# Refining a nanobody against the bacterial regulator YhcF

The target is YhcF, a bacterial DNA-binding transcriptional regulator of the GntR family. The site lies mainly along a helix near its N terminus, together with adjoining loops, a nearby helix end and part of the C-terminal helix.

Target sequence: MEFKDKHSIYIQIADRVCEKILQGIFKEEDKIPSTREMAIELEVNPNTVIRTYEYLEQKEIIYNRRGIGYFIAANARQKVMETLQDPFLENTLPEIFKTILLLEIDFKEVTARFEKFRVEFQNETKKNS

Starting nanobody: EVQLQASGGGFVQPGGSLRLSCAASGSTFSDYNFGWFRQAPGKEREFVSAIIVGLNGYSYYADSVKGRFTISRDNSKNTVYLQMNSLRAEDTATYYCAPVKLENLTPRGGYWGQGTQVTVSS

Backbone model:
Amino acid sequence: MEFKDKHSIYIQIADRVCEKILQGIFKEEDKIPSTREMAIELEVNPNTVIRTYEYLEQKEIIYNRRGIGYFIAANARQKVMETLQDPFLENTLPEIFKTILLLEIDFKEVTARFEKFRVEFQNETKKNS
Amino acid sequence: EVQLQASGGGFVQPGGSLRLSCAASGSTFSDYNFGWFRQAPGKEREFVSAIIVGLNGYSYYADSVKGRFTISRDNSKNTVYLQMNSLRAEDTATYYCAPVKLENLTPRGGYWGQGTQVTVSS
């Protein structure tokens, strides 16, 4: 069954790793699984994990110690922010603002909905730590 | 080990709506990808929808339900939801939830639970 049309699986795996870094589950200098171990754990083609780790290494989110393995970079959280935050603020958020304005949605309602979401999200994060 | 229980089924008229819930136990719920599957009498179980963990939150839908069904998850309640709108007679089935593999969205493991019956009839 083939459902992939917009995002390759390697980007989805990278996104999962980045989320764990932002949540504090993956900490700087943690050793992460080898590409083979990760492929077994996720039940994916090893080449997909290799491509994932190359992407993350290019973004300086992880690094390799030859003969030892892959590690979370010391500044990984900052690198994840640089990789993901600016494109969200510059590309995604303006389209949302456009829709809010065209639909004449009151910003006070947006704020109220955000506050409800924030509380639920914080409870979710505490359960996972 | 993850224990899953689907609920929220019932009788509804064509064009109506239902919201299914799939409650899970286990401290690692947020690490699993989940899917909804359904089985009508005399037919094989088929894929309905899946939700993948990650910052961007990927969702997938079978063509037959795309635009009518919405999958979501609430990690604070260890629950996956399936909002079903514009229901049709062909949506009549027992609905099941399961954790799924990332690469092909097939179930991880063999336990399906009892499911929840959805019946769409006038």
């Amino acid at each position: 069954m083939e459902f992939k049309d917009k995002h390759s699986i390697y980007i989805q795996i990278a996104d999962r790793v980045c989320e764990k870094i932002l949540q504090g589950i993956f900490k700087e200098e943690d050793k992460i699984p080898s590409t083979r171990e990760m492929a077994i754990e996720l039940e994916v083609n090893p080449n997909t994990v290799i491509r994932t780790y190359e992407y993350l290494e290019q973004k300086e989110i992880i690094y390799n110690r030859r003969g030892i393995g892959y590690f979370i970079a010391a500044n990984a959280r900052q690198k994840v922010m640089e990789t993901l935050q600016d494109p969200f603020l510059e590309n995604t958020l303006p389209e949302i603002f456009k829709t809010i304005l065209l639909l004449e949605i009151d910003f006070k309602e947006v704020t109220a909905r955000f506050e409800k979401f924030r509380v639920e999200f914080q409870n979710e994060t505490k359960k996972n730590s | 080990e993850v224990q899953l229980q689907a609920s929220g089924g019932g009788f509804v008229q064509p064009g109506g709506s239902l919201r299914l819930s799939c409650a899970a136990s286990g401290s690692t719920f947020s690490d699993y990808n989940f899917g909804w599957f359904r089985q009508a009498p005399g037919k094989e179980r088929e894929f309905v929808s899946a939700i993948i963990v990650g910052l961007n939150g990927y969702s997938y839908y079978a063509d037959s339900v795309k635009g009518r069904f919405t999958i979501s998850r609430d990690n604070s309640k260890n629950t996956v939801y399936l909002q079903m709108n514009s229901l049709r007679a062909e949506d009549t089935a027992t609905y099941y939830c399961a954790p799924v593999k990332l690469e092909n969205l097939t179930p991880r493991g063999g336990y399906w639970g009892q499911g929840t019956q959805v019946t769409v009839s006038s």

Every structure and binding outcome here comes from prediction, with nothing measured. Numbering is sequential along each chain, rather than by an antibody scheme. Each step alters the template, meaning the best design so far.

## CDR2 along the N-terminal helix

The run opens with G54N, at a glycine whose backbone hydrogen-bonds to the target's Glu19. Predicted affinity decreases. The variant has no reliably modelled binding position, perhaps because the loop needs glycine's small size or backbone freedom.

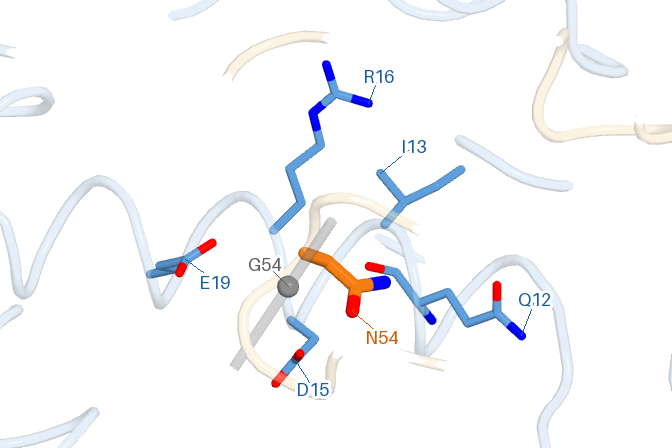
G54N, overlaid on the template's pose, is shown near the target's Asp15, Arg16 and Glu19, with the old side chain gray, the new one orange and target residues blue. The close-ups each come from a single predicted structure, whose polar contacts are dashed; the text counts only contacts that most of the models share.

Y58W replaces a tyrosine resting against the target's Gln12. It comes out ahead in the prediction and becomes the template. Trp58 keeps that contact, reaches the target's His7, Ile11 and Asp15, and hydrogen-bonds to His7. The broader indole probably covers more of the helix surface.

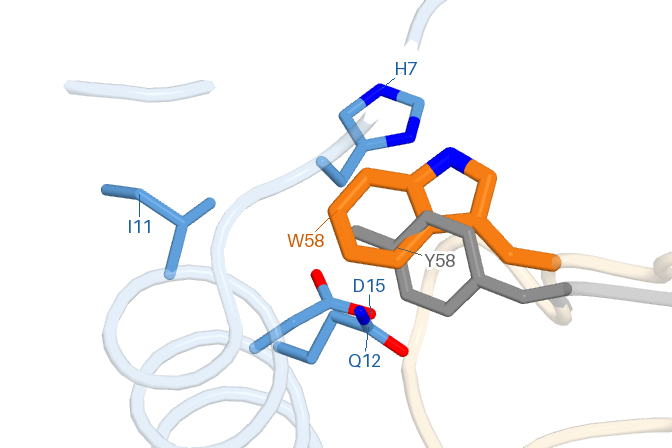
Y58W is shown with the target's His7, Ile11, Gln12 and Asp15.

## CDR3 at the hydrophobic patch

L102Y changes a leucine that touches the target's Ile9, Gln12, Ile13 and Val44. Predicted affinity increases sharply, and the substitution is kept. Tyr102 retains those contacts, adds the target's Leu42, and hydrogen-bonds to Arg16 and, through its own backbone, to Lys6. Tyrosine seems to suit a greasy patch with a polar rim. Elsewhere, the binder's Ile52 and Leu55 gain contacts, Lys101 and Glu103 lose some, and Trp58 gives up its hydrogen bond to the target's His7.

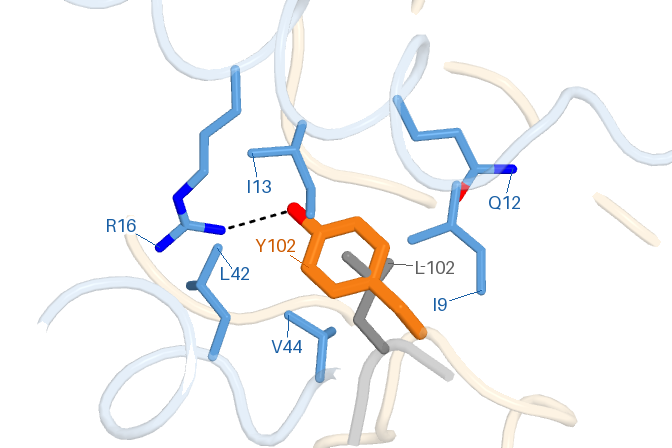
L102Y is shown with the target's Ile9, Gln12, Ile13, Arg16, Leu42 and Val44.

Y102F removes the hydroxyl that reaches the target's Arg16. The variant underperforms heavily in silico, and its placement becomes uncertain. A large ring may need a polar tip to settle here, although leucine managed without one.

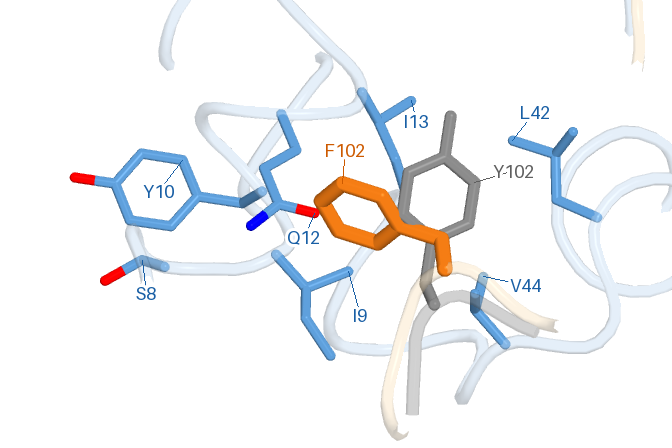
Y102F is overlaid on the template's pose near the target's Ile9, Ile13, Leu42 and Val44.

## The tip of CDR2

The binder's Leu55 lies against the target's Cys18, Glu19, Leu22 and Leu84, with its backbone hydrogen-bonded to Asp15. Substituting it with L55Y is expected to reduce affinity greatly. No convincing complex emerges, suggesting that this hydrophobic spot cannot hold a long aromatic side chain.

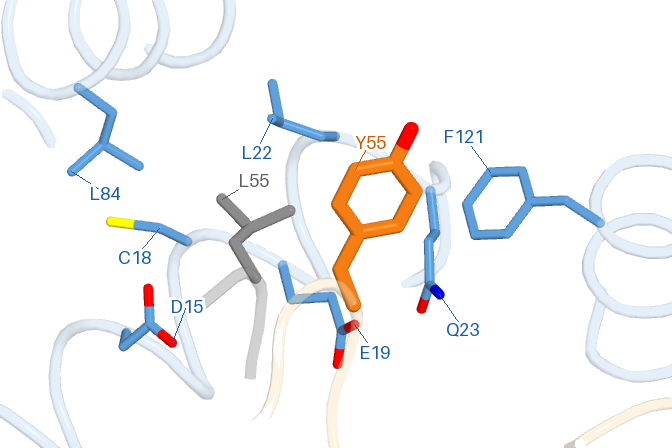
L55Y is overlaid on the template's pose near the target's Cys18, Glu19, Leu22 and Leu84.

L55V puts a shorter, branched side chain among the same neighbours. It outperforms the template in silico and is carried forward. Val55 makes the same contacts as leucine, so these do not explain the gain; a compact side chain may simply fit with less strain.

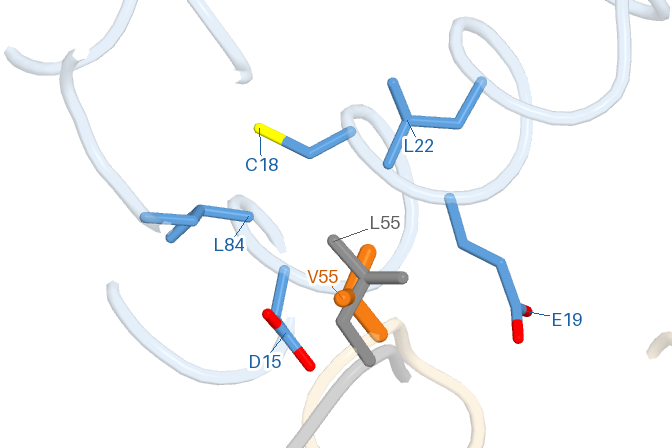
L55V is shown with the target's Asp15, Cys18, Glu19, Leu22 and Leu84.

## Either side of the target's Arg16

Y102G strips away the ring that spans the target's Ile9, Ile13, Leu42 and Val44. The design comes out far behind in the prediction. It has no dependable docking position, plausibly because glycine leaves the patch uncovered and loosens CDR3.

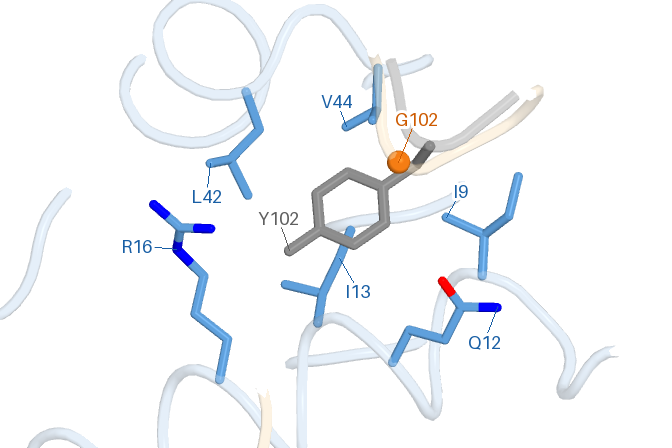
Y102G is overlaid on the template's pose near the target's Ile9, Ile13, Arg16 and Val44.

V53Y enlarges a valine that leans on the target's Arg16. Predicted affinity is essentially unchanged, so valine stays. Tyr53 additionally reaches the target's Glu19 and Lys20. The binder's Asp31 gains a salt bridge to Arg16 but sits near the target's like-charged Glu41, while Tyr102 loses its hydrogen bond to Arg16. These changes may cancel out.

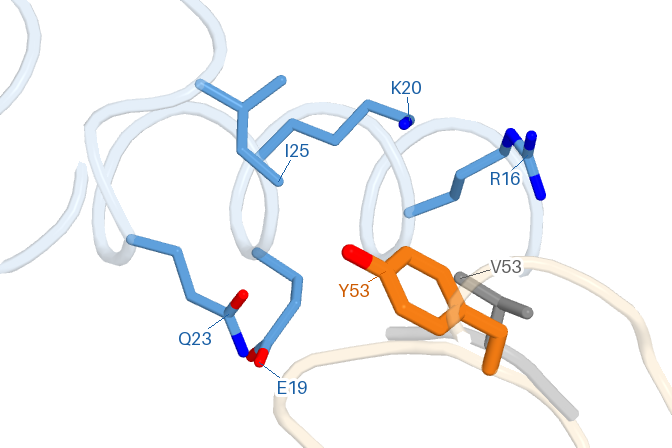
V53Y is shown with the target's Arg16, Glu19 and Lys20.

Y102F returns, now on the Val55 template, again removing the hydroxyl that meets the target's Arg16. Once more predicted affinity decreases steeply, with no settled binding position. The hydroxyl appears important, but the previous step lost that hydrogen bond without a net penalty, so the bond alone is probably not the explanation.

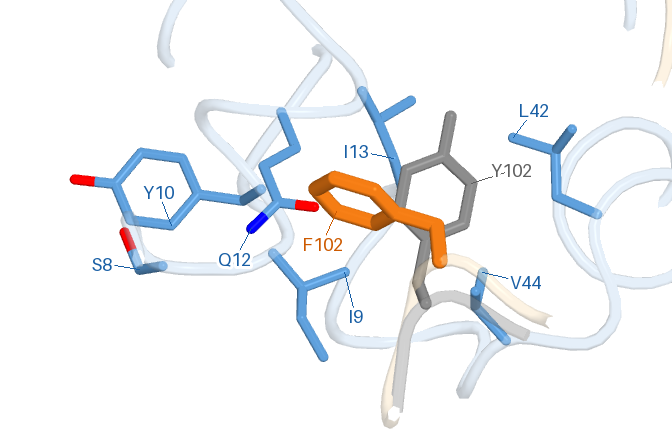
Y102F is overlaid on the Val55 template's pose near the target's Ile9, Gln12, Ile13 and Val44.

## Flanking positions in CDR3 and CDR2

E103R reverses the charge of a residue that only grazes the target's Ile9. This is expected to reduce affinity substantially. The complex is no longer modelled with confidence, which so slight a contact does not explain. Repulsion from the target's Lys6 is one possibility.

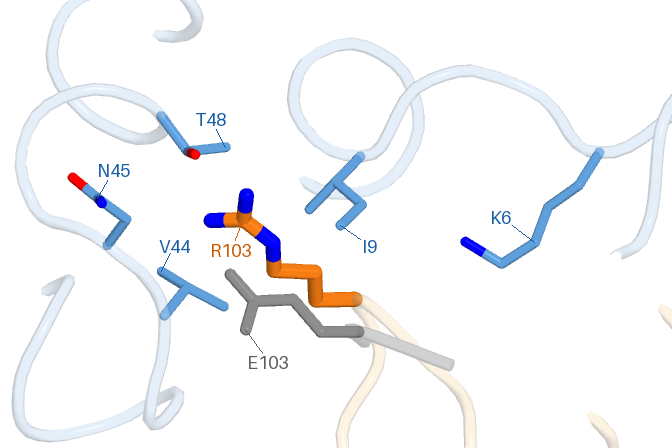
E103R is overlaid on the template's pose near the target's Lys6, Ile9 and Val44.

G54N is tried on the current template, where the glycine just brushes the target's Asp15, Arg16 and Glu19. It comes out far behind in the prediction. Its placement is again uncertain, consistent with little room between loop and helix.

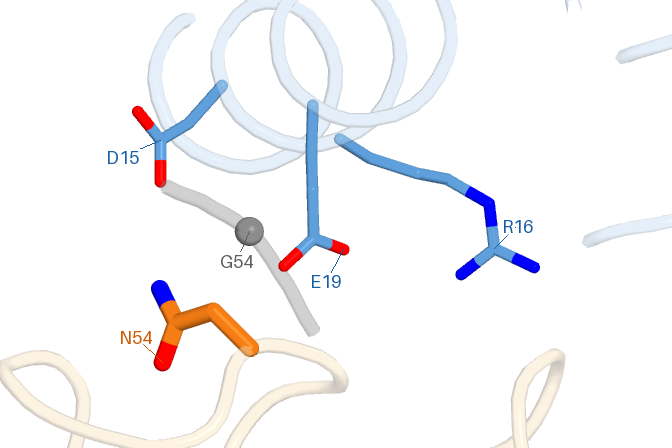
G54N is overlaid on the template's pose near the target's Asp15, Arg16 and Glu19.

L105F exchanges a leucine lying against the target's Phe3 and Lys6. The two designs are about level in silico, and leucine is retained. Phe105 touches the same residues, while the binder's Ile52 loses contact with the target's Gln12. Either hydrophobic side chain seems adequate here.

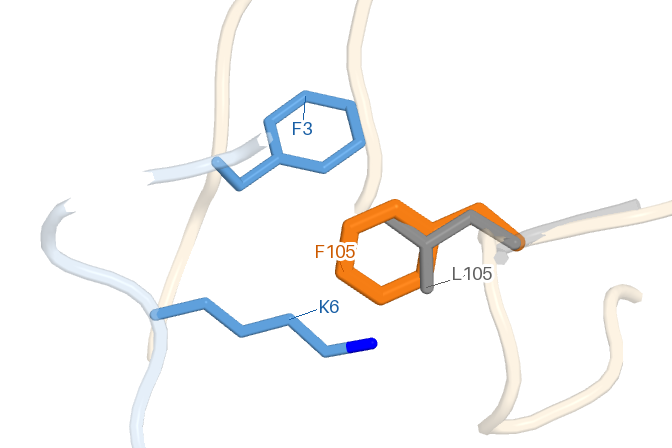
L105F is shown with the target's Phe3 and Lys6.

G54S adds a small polar side chain where glycine skims the target's Asp15, Arg16 and Glu19. Predicted affinity decreases markedly. Ser54 touches Asp15 and makes a backbone hydrogen bond to Glu19, but the binder's Asn56 loses its packing and backbone hydrogen bond with Asp15. Even serine apparently disturbs how the loop sits.

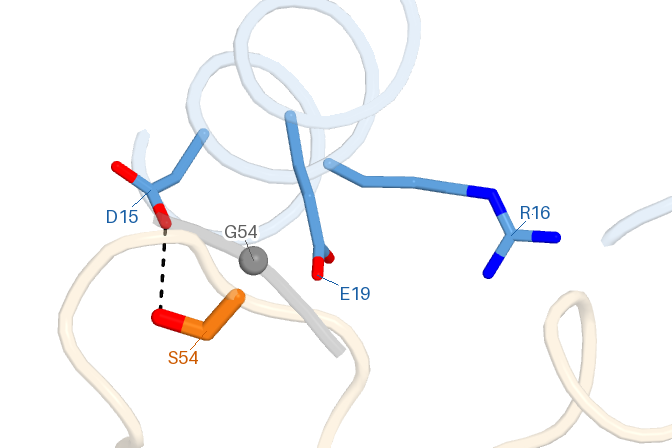
G54S is shown with the target's Asp15, Arg16 and Glu19.

## CDR1 beside the C-terminal helix

S30R lengthens a serine that has no lasting contact with the target. Predicted affinity holds about steady, and the template keeps serine. Arg30 touches and hydrogen-bonds to the target's Asn128, but such a peripheral bond probably offers little over water.

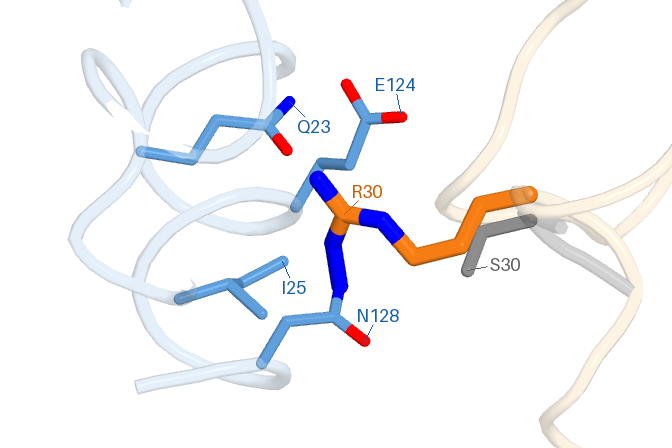
S30R is shown with the target's Glu124 and Asn128.

S30D places a negative charge at the same unengaged position. The variant underperforms by a wide margin in silico, and its binding position is unresolved. Contacts offer no explanation, though the new charge, next to the binder's Asp31, might be repelled by the target's Glu124.

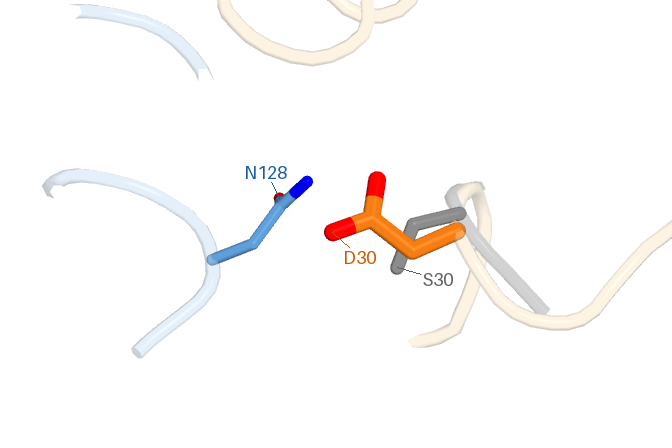
S30D is overlaid on the template's pose near the target's Asn128.

## The middle of CDR3

Y102P replaces the tyrosine that covers the hydrophobic patch and hydrogen-bonds through its backbone to the target's Lys6. A large decrease in affinity is predicted. No trustworthy complex forms in the model, probably because proline lacks both the reach and the backbone NH, and constrains the loop.

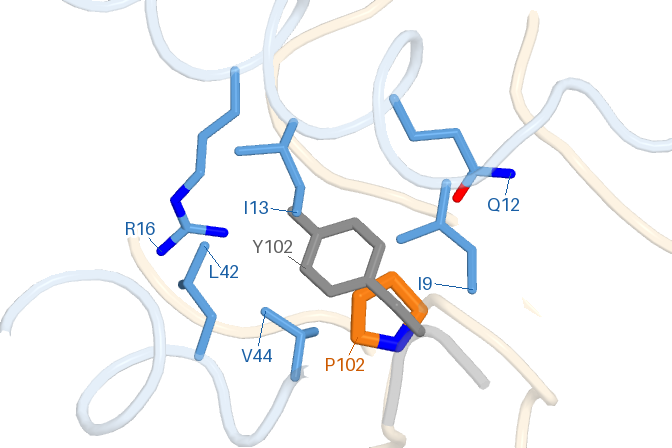
Y102P is overlaid on the template's pose near the target's Ile9, Ile13, Arg16 and Val44.

N104Y changes an asparagine that makes only glancing contact with the target's Glu2. It comes out far behind in the prediction, with no well-defined placement. That faint contact cannot account for the loss; asparagine may help shape CDR3, or the ring may crowd the interface.

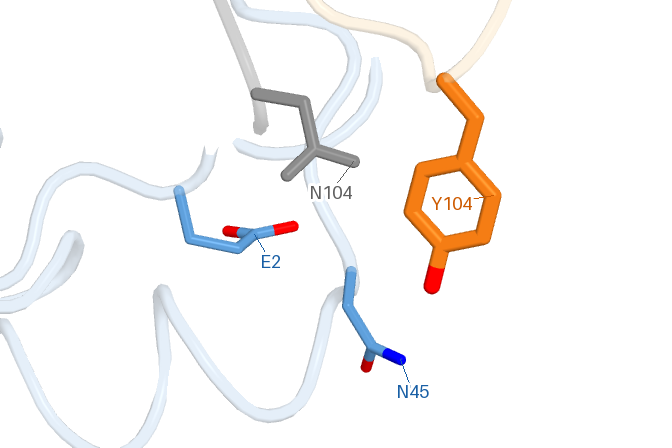
N104Y is overlaid on the template's pose near the target's Glu2 and Asn45.

## What the YhcF surface asks of a binder

The best design is Y58W+L102Y+L55V. It far outperforms the starting nanobody in silico, and its interface is modelled with confidence.

Final nanobody: EVQLQASGGGFVQPGGSLRLSCAASGSTFSDYNFGWFRQAPGKEREFVSAIIVGVNGWSYYADSVKGRFTISRDNSKNTVYLQMNSLRAEDTATYYCAPVKYENLTPRGGYWGQGTQVTVSS

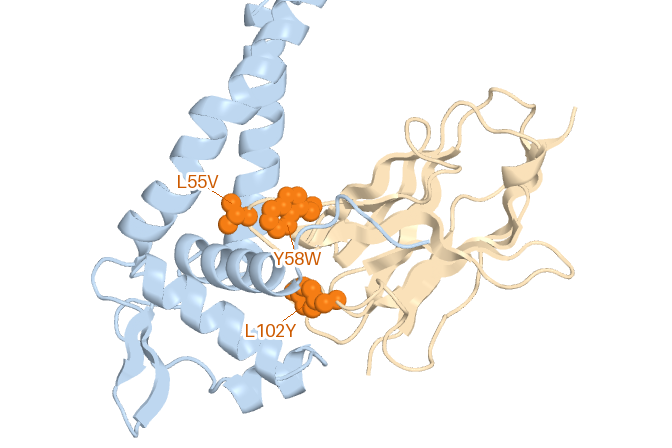
The final complex is shown with the target pale blue, the binder pale orange and the substituted side chains as orange spheres.

The predictions favor a binder that grips the N-terminal helix with CDR2 and CDR3. Position 102 calls for tyrosine, with its ring on the target's Ile9, Ile13, Leu42 and Val44 and its hydroxyl toward Arg16. Position 58 prefers a broad tryptophan over the target's His7, Ile11, Gln12 and Asp15. Position 55 wants a compact hydrophobic residue against the target's Cys18, Leu22 and Leu84, with Gly54 beside it and Asn56 engaging the target's Asp15.

Around this core, the binder's Asp31 and Arg108 form salt bridges with the target's Lys20 and Glu43, respectively, and framework residues Phe47, Tyr60, Asn75 and Ser76 add contacts. None of these was varied. The binder tolerates Tyr53, Phe105 or Arg30 without predicted benefit, so extra contacts are not enough in themselves.

The predictions argue against asparagine or serine at binder position 54, tyrosine at 55, and phenylalanine, glycine or proline at 102. They also disfavor Asp30, Arg103 and Tyr104, all at positions where the template makes little or no contact with the target.